Nanobody edits against a MoaD family protein from Thermotogaceae

Target, the MoaD family protein: MKIRFGNMVDNLVGIKEIEVCGRSLDEIFKNLSSSLKKNVNLLIDEKRESVYLVVENDGKFLKNWVIALHNGVNLLDIDRDALQDGELVIFVPVSGG

Starting binder, a nanobody (VHH): QLQLVESGGGLVQAGGSLRLSCTASGFTYSMGWFRQGPGKEREFVASIDVIEGTTYYADSVKGRFTISRDNAKNTLYLQMNSLKSEDTAVYYCAATNVVDEPLTDPNDEDNYWGKGTRVTVSS

Folding the sequences together gives this model.
């Protein structure tokens, strides 16, 4: 999986993009965290239809509301149990101007 | 799918201690312990918010049980001290990804469940 971090998210995680192996989102983010030496996780709240990027700094977790697209489709709208390889784009929603 | 695997159950004498463990396959918002005693409904024991670290305890276990979590291992612990016969139950690990709701309702459809580990407290 190629992961791209949009504006503001790249500052939180420390890189703009990375290729990470994994057969599930849990495995992908475990391997991502290992590569970054920083706890970075994706939290999907299906009840509230919200996705959060959770980043640990100095023993404290920060929860950031994000949009996550897998191959251009919102992660909330796909069958994540049958996750295919491709590209995951994660960014903070911006107010329309 | 999120998977939860419990361990640490067994037979213990009243007044004794046990430590339960639960390993999660991925990150969750909250994790906790519930139990079902003989002839009873599943009931809340303790839970912890992974992000804020806030802990919640049922009144019946407060002061005797301590919940904690190892974030690096996605592992939840329940230290059970001063065990009583009424603590005899199957203990279930639970988790939820629903943000900003305490994990305290055994009937919430959004909960993920482990298979349980048996604890028997003898007199």
């Amino acid at each position: 999986m190629k992961i791209r971090f949009g504006n503001m998210v790249d500052n939180l995680v420390g890189i703009k993009e990375i290729e990470v192996c994994g057969r599930s989102l849990d495995e992908i983010f475990k391997n991502l965290s290992s590569s970054l030496k920083k706890n970075v996780n994706l939290l999907i709240d299906e009840k509230r239809e919200s996705v959060y990027l959770v980043v640990e700094n100095d023993g404290k977790f920060l929860k950031n509301w994000v949009i996550a697209l897998h191959n251009g489709v919102n992660l909330l709208d796909i069958d994540r149990d049958a996750l295919q390889d491709g590209e995951l784009v994660i960014f903070v929603p911006v107010s329309g101007g | 799918q999120l998977q939860l695997v419990e361990s640490g159950g067994g037979l213990v004498q009243a007044g004794g201690s046990l430590r339960l463990s639960c390993t999660a396959s991925g990150f969750t918002y909250s994790m906790g312990w519930f139990r079902q005693g003989p002839g009873k409904e599943r009931e809340f024991v303790a839970s912890i918010d992974v992000i804020e670290g806030t802990t919640y305890y049922a009144d019946s276990v407060k002061g005797r049980f301590t919940i904690s979590r190892d974030n690096a291992k996605n592992t939840l612990y329940l230290q059970m001290n001063s065990l009583k016969s009424e603590d005899t139950a199957v203990y279930y690990c639970a988790a939820t990804n629903v943000v900003d709701e305490p994990l305290t309702d055994p009937n919430d459809e959004d909960n993920y469940w482990g298979k349980g580990t048996r604890v028997t407290v003898s007199s």

The site centres on target strands carrying Leu43, Tyr52, Val54 and Phe61, a largely hydrophobic surface. Charged target residues accompany it, including Asp45 and Lys63 in the strands, Glu46, Lys47 and Arg48 in a loop, and Asp26 in a helix. The starting binder covers the strands with Phe27, Tyr29, Ile51 and Val99, and meets the loop with Val98, Val99 and Glu101. Numbering is sequential along each chain, not by an antibody scheme. All structures and effects described here come from computation, and none from experiment.

Trial 1 applies T96S and D110Y to the starting binder. Thr96 has no steady target contact, and Asp110 only grazes target Lys47. Predicted binding is improved, and this design becomes the current lead. Tyr110 lies against target Glu46 and Lys47, while Ser96 stays out of contact. Binder Phe27 also gains contact with target Leu43, and binder Asp100 forms a salt bridge to target Lys63. The new ring probably helps by covering the carbon stems of the loop's side chains, though the two edits are not tested apart.

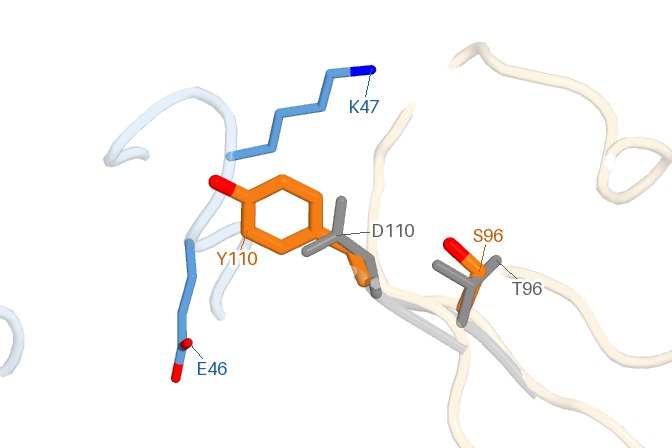
D110Y and T96S with target Glu46 and Lys47; old side chains are gray, new ones orange and target residues blue. Here and below, any dashes link polar atoms that lie close in one sampled model; a bond that most other predictions lack is treated as absent in the text.

Trial 2 makes V98N, E101D and D108E. Val98 rests on target Lys47, Glu101 forms salt bridges with target Lys47 and Arg48, and Asp108 brushes Lys47. Predicted binding is greatly reduced, and the binder can no longer be placed reliably. A polar residue at 98 and a shorter acid at 101 may together loosen its hold on the target loop.

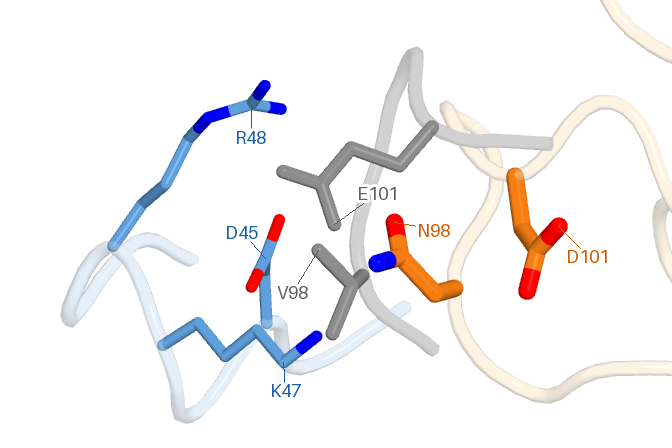
V98N and E101D with target Asp45, Lys47 and Arg48.

Trial 3 pairs Y29D with Y110D. Tyr29 sits on target Leu43, and Tyr110 on target Glu46 and Lys47. The pair is expected to hurt. Asp29 still reaches Leu43, but binder Phe27 loses it, and Asp110 hardly meets Lys47. Trading two rings for small acids likely leaves less surface buried.

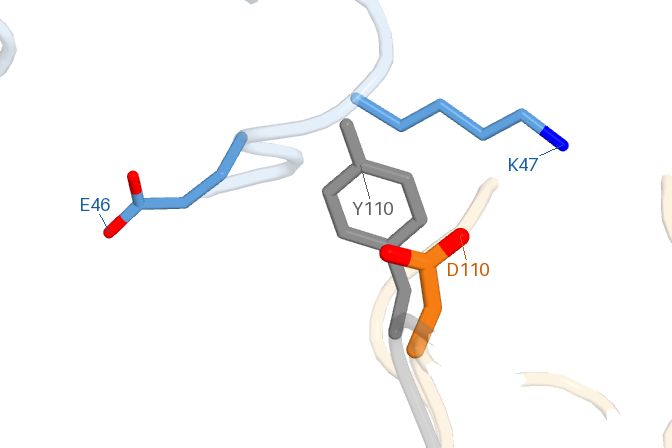
Y110D with target Glu46 and Lys47.

In trial 4, V98D and Y110D replace two residues that lean on target Lys47, with Tyr110 also covering target Glu46. Predicted binding is sharply reduced, and no dependable complex emerges. Acids might seem to suit a lysine, but they sacrifice packing and may be repelled by target Asp45 and Glu46.

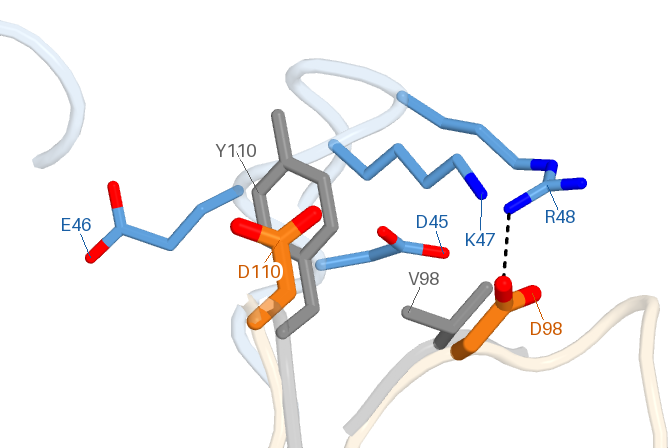
V98D and Y110D with target Asp45, Glu46, Lys47 and Arg48.

Trial 5 combines Y29N, S30N and Y110D. Tyr29 touches target Leu43, Ser30 has no lasting contact, and Tyr110 covers target Glu46 and Lys47. Predicted binding is reduced. Asn29 keeps the Leu43 contact and Asn30 adds none, while Asp110 only skims Lys47, so the missing ring at 110 is the likeliest cause.

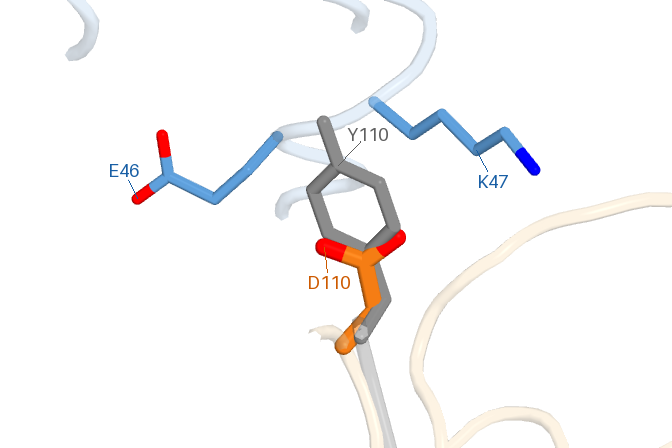
Y110D with target loop residues Glu46 and Lys47.

Trial 6 tries E101N and D108G. Glu101 pairs with target Lys47 and Arg48, and Asp108 lightly touches Lys47. These edits are expected to hurt badly, and the binder's position becomes uncertain. Removing two acids near a basic patch may weaken attraction, and glycine may make the binder loop more flexible.

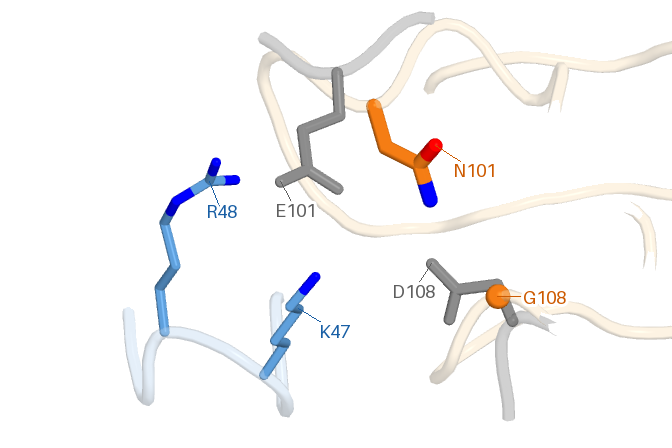
E101N and D108G laid onto the current lead's pose, with target Lys47 and Arg48.

Trial 7 introduces V98G, V99E and D108K. Val98 contacts target Lys47, as Asp108 does faintly. Val99 nestles among target Leu43, Asp45, Tyr52 and Lys63, with backbone hydrogen bonds to target Asp45 and Arg48. Predicted binding is greatly reduced, leaving no trustworthy arrangement to inspect. Burying a charge at 99 is a plausible cause, although the other two edits could contribute.

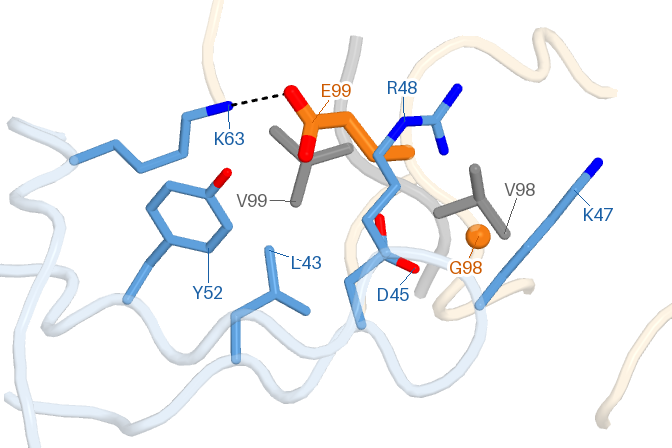
V99E and V98G with target Leu43, Asp45, Lys47, Arg48, Tyr52 and Lys63.

Trial 8 makes D108W and Y110Q. Asp108 is at the fringe of target Lys47, whereas Tyr110 lies against both it and target Glu46. The change is expected to hurt. Trp108 does settle on Lys47, but Gln110 holds no steady contact, and binder Phe27 loses target Leu43. A ring at 108 apparently cannot stand in for one at 110.

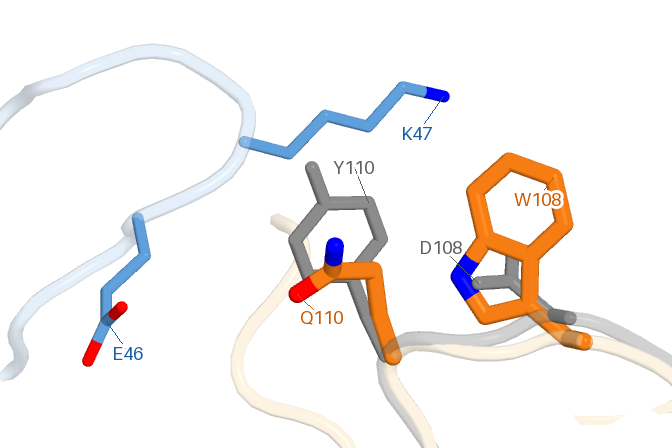
Y110Q and D108W with target Glu46 and Lys47.

Trial 9 alters three aromatics through F27W, Y29F and Y110R. On the target, Phe27 touches Asn41, Leu43 and Val54, Tyr29 touches Leu43, and Tyr110 touches Glu46 and Lys47. Predicted binding is much reduced, with no reliable placement. Tryptophan may crowd the strands, and arginine may be repelled by Lys47, but the effects cannot be separated.

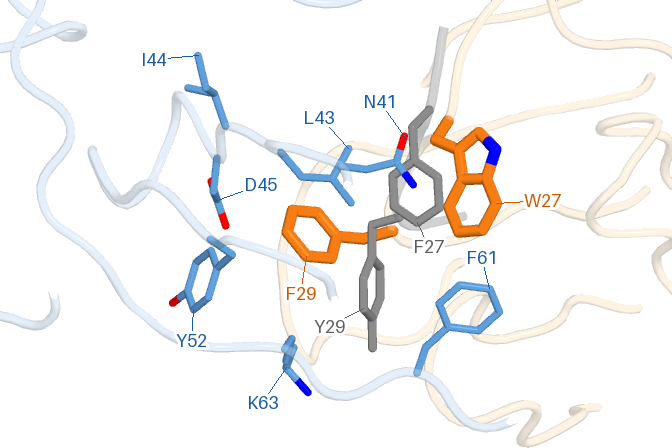
F27W and Y29F with target residues including Asn41, Leu43, Tyr52 and Phe61.

In trial 10 the edits are D100N and E101A. Asp100 has a salt bridge to target Lys63, and Glu101 has bridges to target Lys47 and Arg48. Together they are expected to hurt severely, and the model finds no convincing complex. As in trial 6, the binder loop loses two negative charges, which suggests that its overall charge matters.

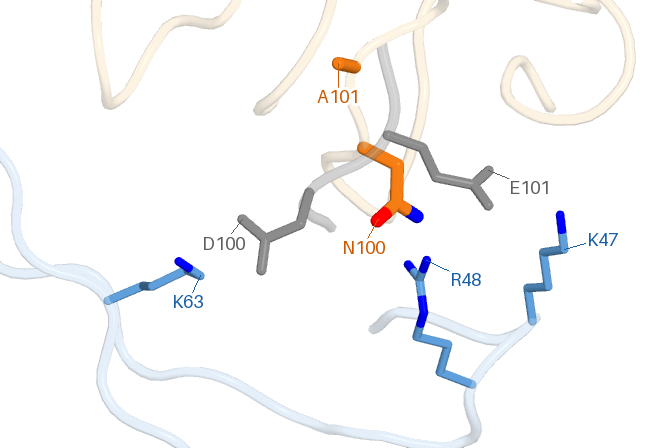
D100N and E101A laid onto the current lead's pose, with target Lys47, Arg48 and Lys63.

Trial 11 joins V99A to D100R. Val99 sits among target Leu43, Asp45, Tyr52 and Lys63, and Asp100 pairs with that same lysine. Predicted binding is strongly reduced, and the new contacts cannot be read with confidence. Alanine probably underfills the space, while arginine brings like charge toward Lys63.

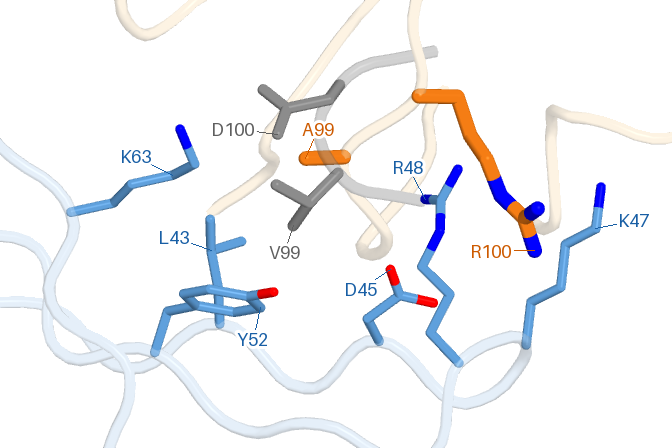
V99A and D100R laid onto the current lead's pose, with target residues including Leu43, Tyr52 and Lys63.

Trial 12 tests V98W and V99K. Val98 lies on target Lys47, and Val99 packs against the strands while hydrogen bonding to target Asp45 and Arg48. This is expected to hurt a great deal, and no clear binding mode remains. Added bulk and a partly buried charge may keep this stretch from approaching the target closely.

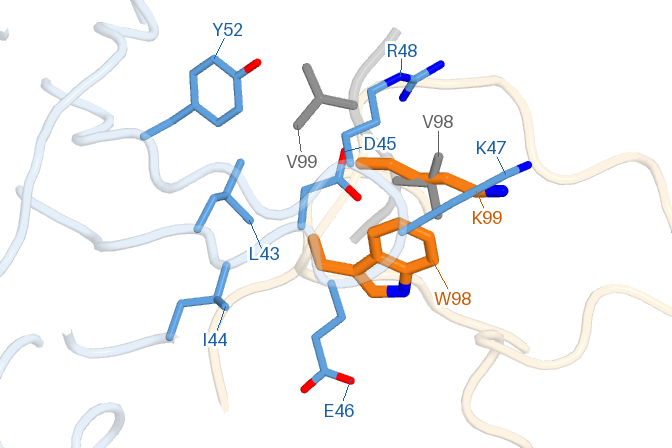
V99K and V98W laid onto the current lead's pose, with target Leu43 through Arg48 and Tyr52.

Trial 13 makes Y29L and V99F. Both old residues touch target Leu43, and Val99 also meets target Asp45, Tyr52 and Lys63. Predicted binding is reduced. Leu29 stays on Leu43, while Phe99 loses it but retains the other packing and both backbone hydrogen bonds. Binder Val98 gains contact with Asp45. The larger hydrophobe at 99 seems to be accommodated, perhaps with a poorer fit than valine.

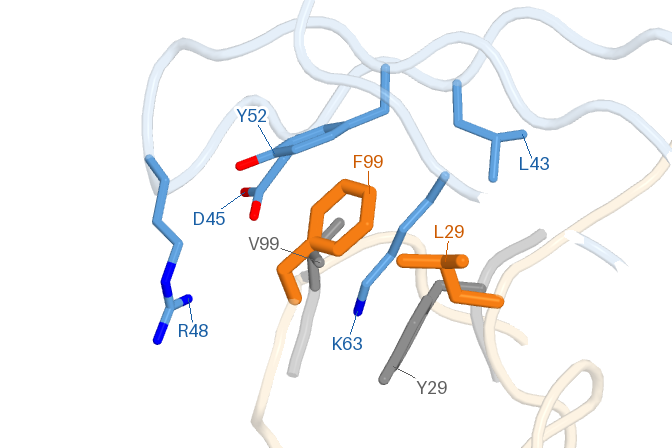
V99F and Y29L with target Leu43, Asp45, Arg48, Tyr52 and Lys63.

Trial 14 applies V98S and Y110D, where Val98 contacts target Lys47 and Tyr110 contacts target Glu46 and Lys47. The edits are expected to hurt. Ser98 only brushes target Asp45, Lys47 and Arg48, and Asp110 scarcely reaches Lys47. The loss is smaller than in trial 4, which differs only at 98, so a negative charge there appears costlier than a small neutral group.

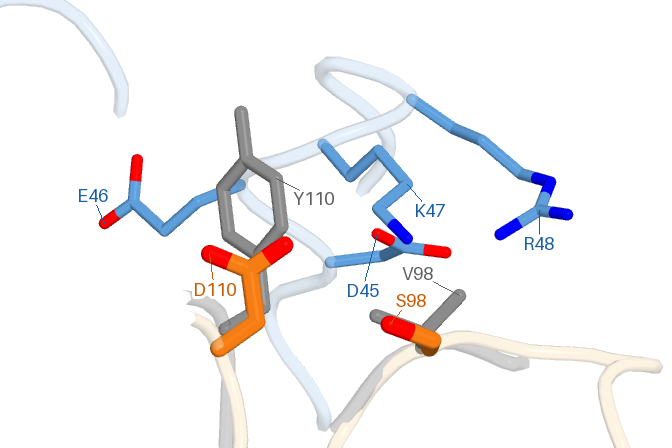
V98S and Y110D with target Asp45, Glu46, Lys47 and Arg48.

Trial 15 brings in G26F and N97M. Binder Gly26 makes glancing contact with target Asp26, and Asn97 rests on target Leu43. Predicted binding is greatly reduced, and the binder has no well-defined position. A ring replacing glycine might clash or distort the backbone, though the contacts do not settle which edit is responsible.

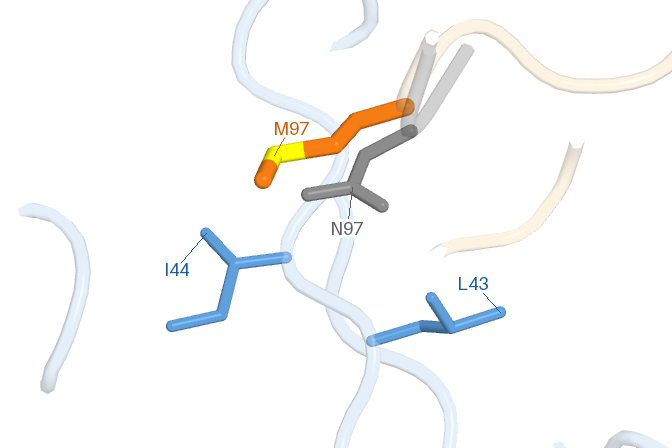
N97M laid onto the current lead's pose, with target Leu43 and Ile44.

Trial 16 makes V50L and N97R. Val50 grazes target Phe61, and Asn97 lies against target Leu43. The pair is expected to help, and both edits enter the current lead. Arg97 keeps the Leu43 contact and adds a salt bridge to target Asp26, while binder Val98 gains target Asp45. Leu50 remains marginal. Arginine is the likely source of the gain, since its long stem can cover a hydrophobic residue while its tip reaches an acid.

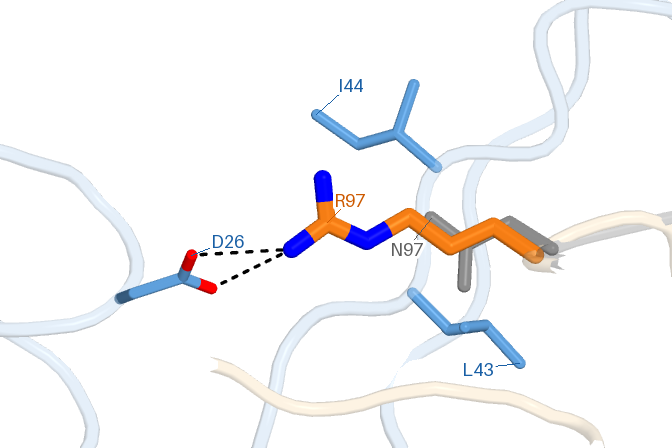
N97R with target Asp26, Leu43 and Ile44.

Trial 17 combines Y29N, L50V and E101D. Tyr29 sits on target Leu43, Leu50 skims target Phe61, and Glu101 bridges to target Lys47 and Arg48. Predicted binding is improved, and this becomes the current lead. Asn29 holds on to Leu43, and Val50 is still only just in contact. Asp101 has no steady contact, and the salt bridges from binder Asp100 to target Lys63 and from binder Asp108 to target Lys47 also disappear. The contacts do not explain the gain. Y29N and E101D each appeared earlier in a losing combination, a reminder that a group's outcome need not apply to each member.

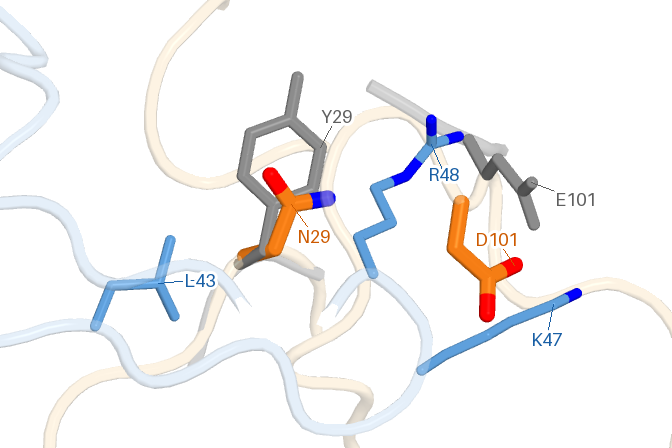
Y29N and E101D with target Leu43, Lys47 and Arg48.

The best design overall is that of trial 17, carrying Y29N, T96S, N97R, E101D and D110Y. Its predicted binding is greatly improved over the start, and its interface is modelled with confidence.

Final sequence: QLQLVESGGGLVQAGGSLRLSCTASGFTNSMGWFRQGPGKEREFVASIDVIEGTTYYADSVKGRFTISRDNAKNTLYLQMNSLKSEDTAVYYCAASRVVDDPLTDPNDEYNYWGKGTRVTVSS

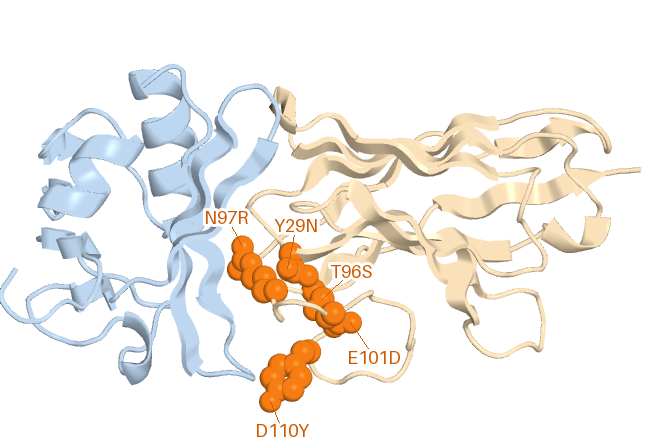
The whole final complex, with the target pale blue, the binder pale orange and side chains that differ from the start as orange spheres.

The predictions favor a binder that covers the target's hydrophobic strands, with Phe27 on target Asn41, Leu43, Val54 and Phe61, and Ile51 on target Val54, Phe61 and Lys63. Binder Asn71 adds a hydrogen bond to target Glu56. Compact hydrophobic side chains are preferred at binder positions 98 and 99, where Val99 makes backbone hydrogen bonds to target Asp45 and Arg48. Around this core, the predictions favor an arginine at 97 that reaches target Asp26 and a tyrosine at 110 over target Glu46 and Lys47, although each arrived with another edit. Binder position 29 can touch target Leu43 without a ring, and the salt bridges from 100 and 101 are dispensable in a design that keeps both residues acidic. Judging from combined edits, the changes to avoid are replacing either valine at 98 or 99, especially with a charged residue, removing the ring at 110, and stripping two acids at once from binder positions 100, 101 and 108.